Side-chain swaps in a nanobody directed at a methyltransferase domain-containing protein

The target was a methyltransferase domain-containing protein from the Terrabacteria group, and the sequence used may represent one domain of it. The site consisted mostly of loops and neighboring strands, with a mixture of charged and nonpolar side chains.

Target sequence: MHAERGEDSRMTRWQGTDAPRGDDYDARWRSLAASGQNVHGEADLVESLLREYGGSRVLDAGCGTGRVAIELARRGFSTVGVDADPGMLAGAREKAPDLPWLEADLAGLDGHLDELFDLVLLAGNVMIFVAPHTEPTVLRQLSARLMPGGLLLAGFQIKPDRVSLADYDEYAQSAGLQAVARWATWDRAPYEGGAYAVSLHRRTDQAVSAHSSSQAKLRR

The binder was a 124-residue nanobody (VHH), numbered sequentially along its chain, like the target.

Starting design: QVQLVESGGGLVQAGGSLRLSCAASERTFRRYGMGWFRQAPGKEREFVAAINSSGGITDYADSVKGRFTISRDNNKNTISLQMNSLKPEDTAVYYCAAGRFLSGRFSERFVEHWGQGTQVTVSS

All structures and outcomes below are computed predictions, and none was measured in the laboratory. At each step, a script swapped binder residues in the baseline, meaning the best design so far, and the variant was compared with that baseline.

The first step was S103->R/R109->N, both in CDR3. Binder S103 had a backbone-to-backbone hydrogen bond with target H112, and binder R109 bonded to the backbone of target P97. With these swaps, predicted binding suffered. No reliable bound arrangement emerged, and the loss could not be assigned to either swap alone.

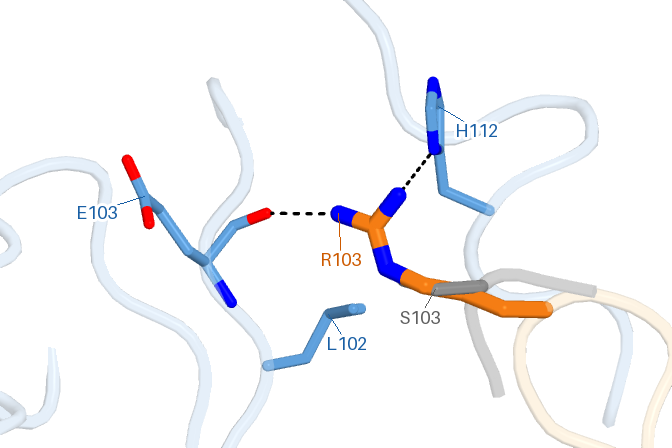
S103->R near target L102, E103 and H112, with the old side chain in gray, the new one in orange and target residues in blue. Only one of the repeated predictions is pictured each time, with dashes for its possible hydrogen bonds; a bond that most other predictions lack is treated as absent in the text.

In CDR2, N52->Y replaced an asparagine that hydrogen-bonded to target D114. The modelled consequence was weaker binding. The variant could not be placed on the target with confidence, possibly because the aromatic ring was too bulky for the space beside D114.

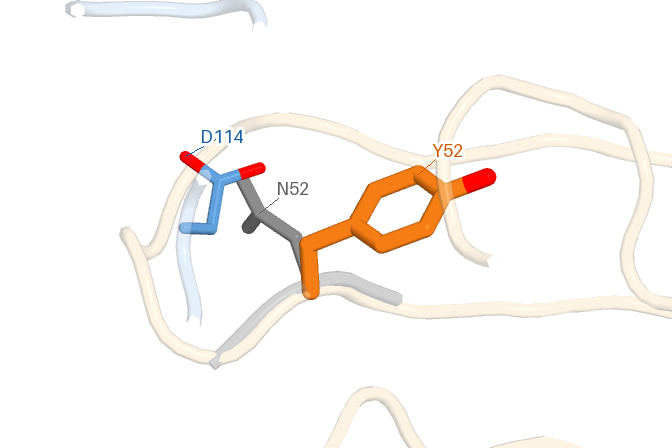
N52->Y beside target D114, with the variant laid onto the earlier design's pose.

L102->Q changed a CDR3 leucine that rested against target P100. Relative to the baseline, the variant was predicted to bind worse. Its position on the target was uncertain. A polar amide was probably a poor substitute for leucine against the nonpolar proline ring.

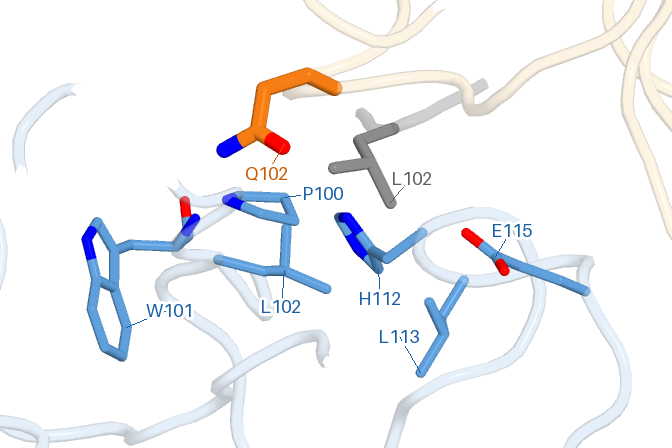
L102->Q near target P100, L102 and H112, superimposed on the earlier pose.

R30->W altered a CDR1 arginine that only grazed target L116, M147 and P148. The swap made little difference to predicted binding. The tryptophan lay against target S214 and L218 instead, apparently trading one peripheral contact for another. The starting design remained the baseline.

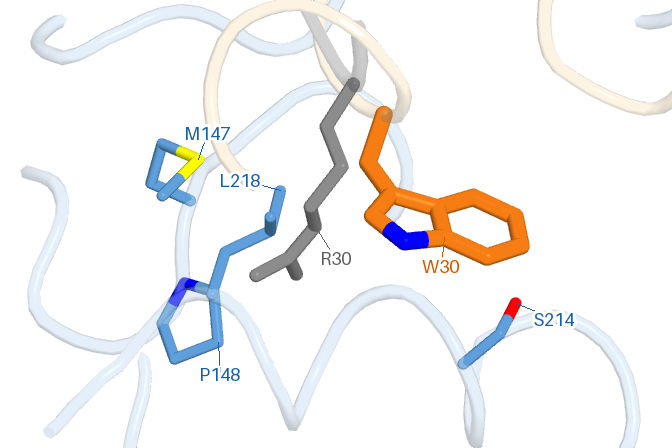
R30->W with target M147, P148, S214 and L218.

R100->D reversed a charge in CDR3. The arginine had formed a salt bridge with target E115, hydrogen-bonded to target S78 and leaned on target V80, P100 and E115, while lying close to the like charge of target R57. The variant was expected to surpass the baseline by a large margin, and it became the new baseline.

The aspartate formed a salt bridge with target R57, although it sat near the negative E115. Binder R31 gained a backbone-to-backbone bond with target L116, binder S53 settled against target E115, and the backbone of binder F101 bonded to E115. Binder R31 no longer crowded the charge of target R57, while binder E112 lost its salt bridge to that residue. Turning repulsion into attraction at target R57 probably helped, and the shorter side chain may have let the neighboring loops sit closer.

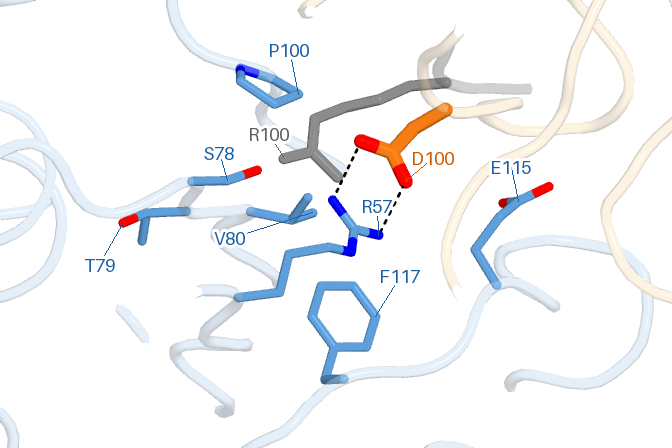
R100->D among target R57, S78, V80 and E115.

On this baseline, R30->L replaced an arginine that now lay against target M147. Predicted binding suffered severely. No dependable pose was found, and the modest contact of the old residue did not explain so large a loss.

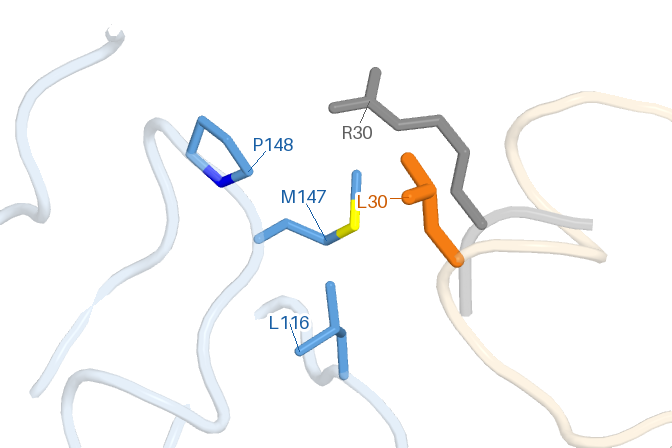
R30->L near target L116, M147 and P148, laid onto the earlier pose.

Y32->F removed the hydroxyl from a CDR1 tyrosine that rested on target R57. Binding held in the model, and the baseline was kept. Phenylalanine made the same contact, suggesting that the ring mattered more than the hydroxyl. Binder R31 moved near the like charge of target R57, and binder R30 left target M147, with no evident net cost.

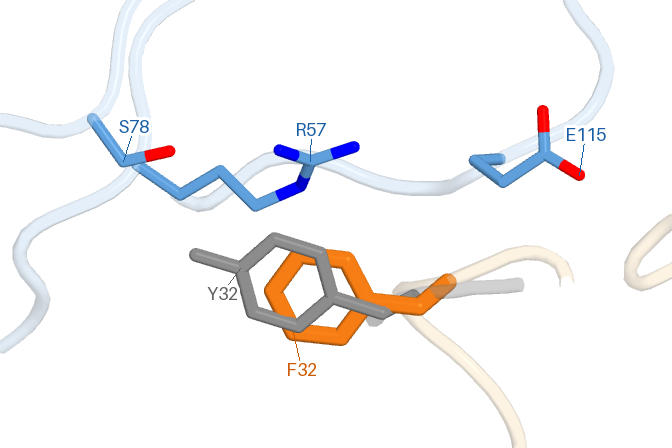
Y32->F with target R57, S78 and E115.

R31->W replaced a CDR1 arginine that formed a salt bridge with target D118, bonded backbone to backbone with target L116, and lay along target R57 and M147. Against the baseline, the variant was predicted to bind far worse. It had no well-defined placement. Tryptophan could not supply the charge for D118, and its rigid ring may have fitted poorly where a flexible chain had run.

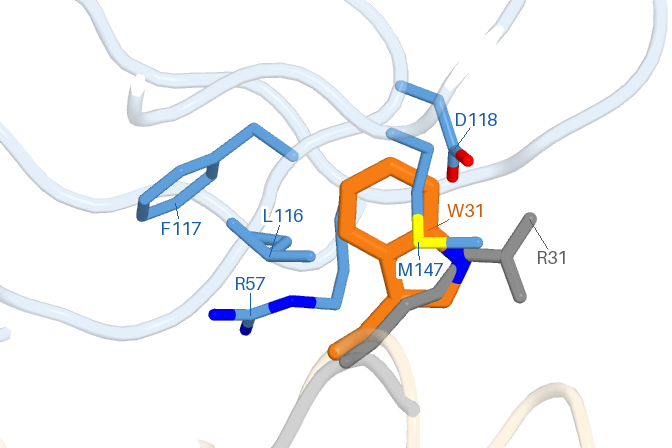
R31->W near target R57, L116, D118 and M147, superimposed on the earlier pose.

S103->L changed a serine that by then held target H112 through both a backbone-to-backbone bond and a further hydrogen bond. The swap hurt predicted binding badly. The model could not settle on a complex. A branched, nonpolar side chain offered no hydrogen bond and may have disturbed the close approach of the two backbones.

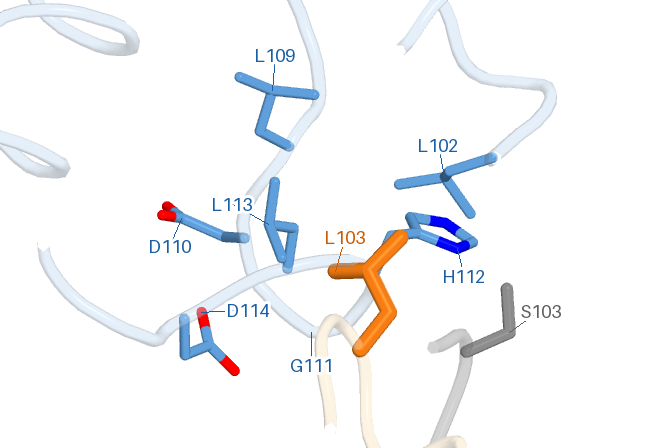
S103->L near target G111, H112 and L113, laid onto the earlier pose.

I57->R/S103->N combined a swap in CDR2, where the isoleucine lay against target G111, with another at the serine bonded to target H112. Given this pair, the variant was expected to outperform the baseline, and both swaps were carried forward. Binder N103 kept the bonding to H112, whereas binder R57 only brushed G111, and binder F101 lost its backbone bond to target E115. Asparagine plausibly suited a position that called for a compact polar group, but the contacts did not explain the gain, and neither swap could be credited separately.

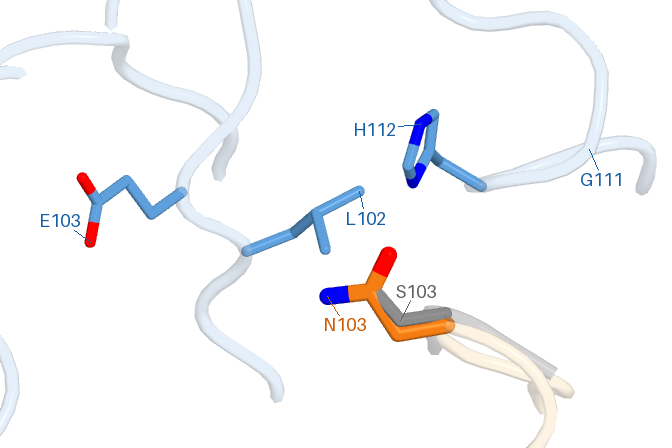
S103->N with target L102, E103, G111 and H112.

R30->L was then tried on the updated baseline, in which the arginine touched target M147 and P148. Predicted binding suffered. This time the complex was defined, with the leucine making only slight contact with target L116. Since tryptophan had been tolerated earlier, leucine may have lacked the reach of the larger side chains.

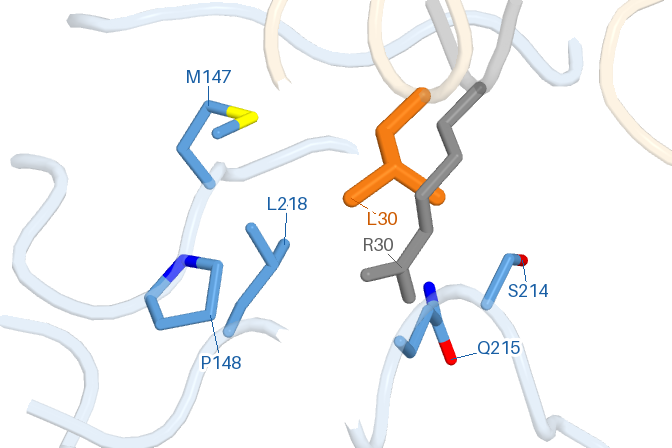
R30->L with target M147, P148, S214 and L218.

R57->P/N103->S replaced the binder arginine that skimmed target G111 and the asparagine bonded to target H112. The computed consequence was weaker binding. Proline also skimmed G111, and serine retained the bonds to H112. Elsewhere, binder S53 lost a hydrogen bond to target E115, and binder R31 approached the like charge of target R57. Proline may have constrained CDR2, or the return to serine may have undone a benefit; the pair did not distinguish these explanations.

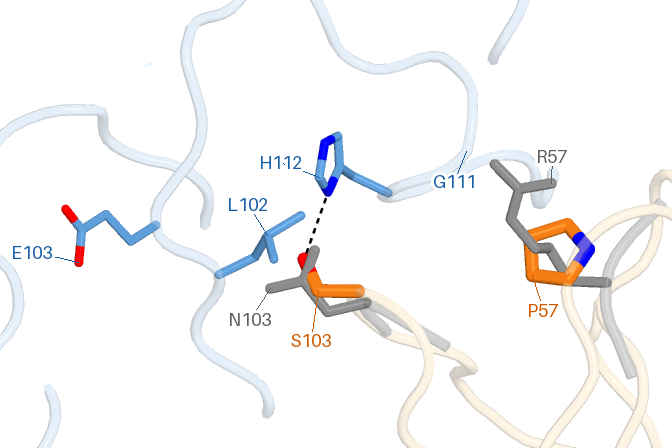
N103->S and R57->P with target L102, E103, G111 and H112.

R57->Y/N103->K changed the same binder residues, the one lightly touching target G111 and the other bonded to target H112. Relative to the baseline, the variant was predicted to bind worse. Tyrosine lay against G111, while lysine contacted target L102 and H112 and bonded to the backbone of target E103. The backbone pairing with H112 survived, but the additional hydrogen bond to it was lost. That loss may have outweighed the new contacts, although the tyrosine could also have been responsible.

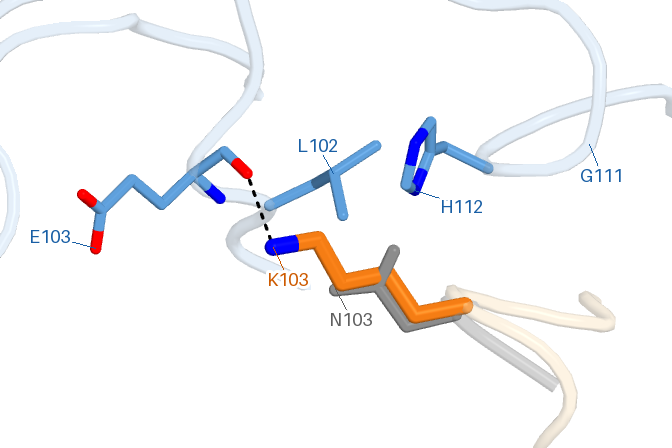
N103->K with target L102, E103, G111 and H112.

F101->M replaced a CDR3 phenylalanine that made only marginal contact with target H112 and E115. The swap helped predicted binding, and the variant became the baseline. The backbone at binder position 101 regained its hydrogen bond to E115, while binder S53 lost one to the same residue. Because the new bond came from the backbone, the slimmer, more flexible methionine probably acted indirectly, by letting the loop seat better.

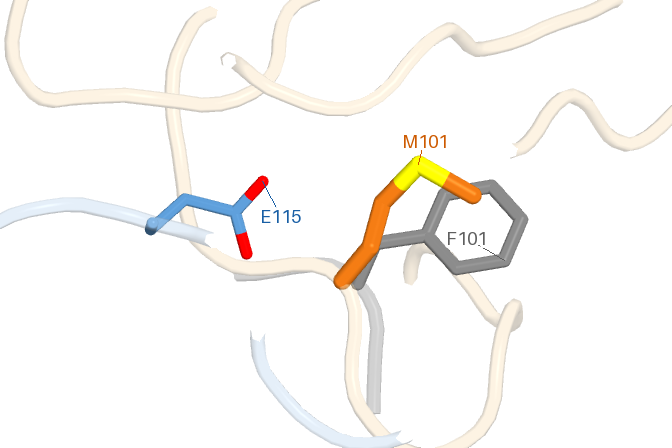
F101->M beside target E115.

N52->S shortened the CDR2 residue that hydrogen-bonded to target D114. The variant was expected to roughly equal the baseline and was not retained. Serine barely reached target D114 and E115, while binder R57 settled against target G111. The asparagine's bond thus seemed dispensable, which suggested that tyrosine's earlier difficulty had come from its size.

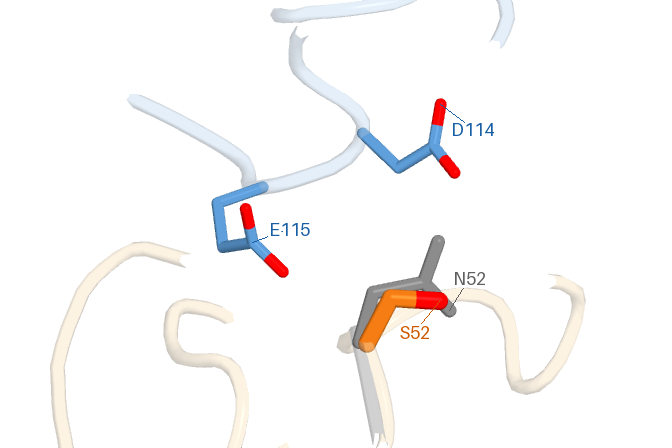
N52->S with target D114 and E115.

G56->S added a side chain at a CDR2 position with no persistent target contact. Predicted binding was essentially unaffected, and the baseline stayed. The serine hydrogen-bonded to target D114, binder S53 bonded to the backbone of target E115, and binder R30 touched target P148. Binder R31, however, moved close to the like charge of target R57. That repulsion, or the cost of taking polar groups out of water, may have offset the added bonds.

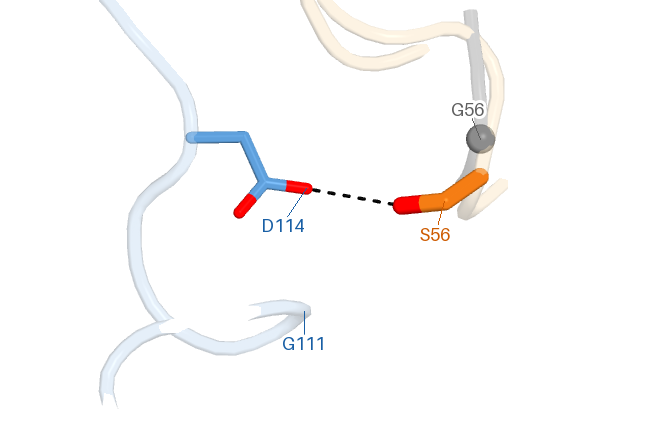
G56->S with target G111 and D114.

F110->Y added a hydroxyl to a CDR3 ring that lay across target D98, L99 and P100. Modelled binding held, and the swap was not adopted. Tyrosine covered the same residues, so the ring appeared to provide the contact, with little contribution from the hydroxyl.

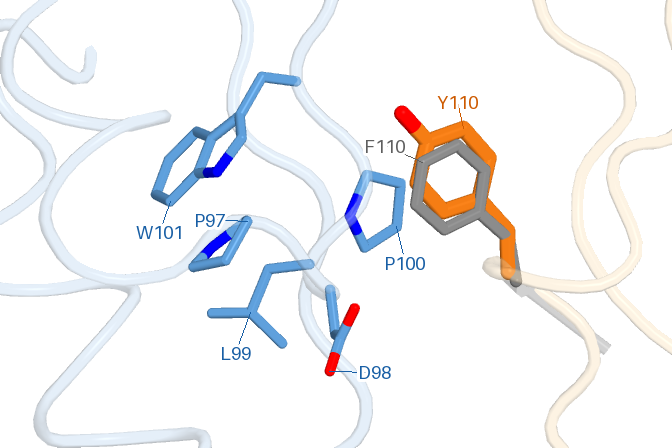
F110->Y against target D98, L99 and P100.

The best design overall carried I57->R/R100->D/F101->M/S103->N. It was predicted to bind far better than the starting design, and its interface was modelled with confidence.

Final design: QVQLVESGGGLVQAGGSLRLSCAASERTFRRYGMGWFRQAPGKEREFVAAINSSGGRTDYADSVKGRFTISRDNNKNTISLQMNSLKPEDTAVYYCAAGDMLNGRFSERFVEHWGQGTQVTVSS

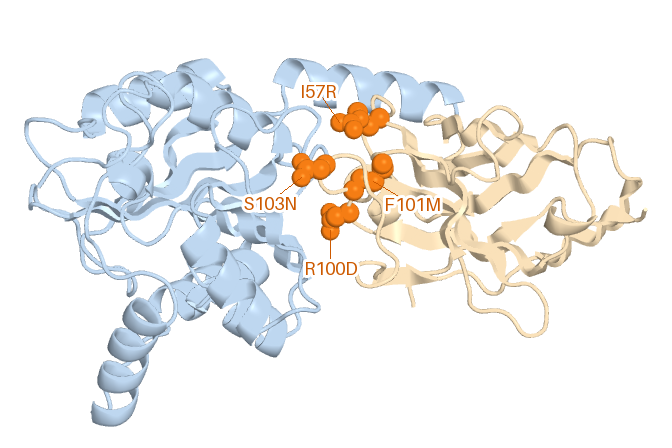
The whole final complex, with the target in pale blue, the binder in pale orange and the side chains that differ from the start as orange spheres.

Taken together, the predictions favored matching the target's charges. Aspartate at binder position 100, paired with target R57, gave the clearest gain, and arginine at binder position 31 supplied the partner for target D118. Nonpolar contact was favored around target P100, with leucine at binder position 102 and either phenylalanine or tyrosine at 110. Either ring also served at binder position 32, against target R57.

Along the target loop from G111 to L116, the predictions favored close hydrogen bonding, much of it through the backbone. This went with a compact polar residue at binder position 103, a small one at 52, and methionine over phenylalanine at 101. Binder R57 bonded to the backbone of target G111 in the final model, although its benefit was never separated from that of N103.

The models argued against arginine at binder position 100, leucine at 30 or 103, tryptophan at 31, tyrosine at 52 and glutamine at 102. Long basic residues at 103 and proline or tyrosine at 57 were also disfavored, though only as parts of paired swaps. Added contacts alone did not reliably improve predicted binding.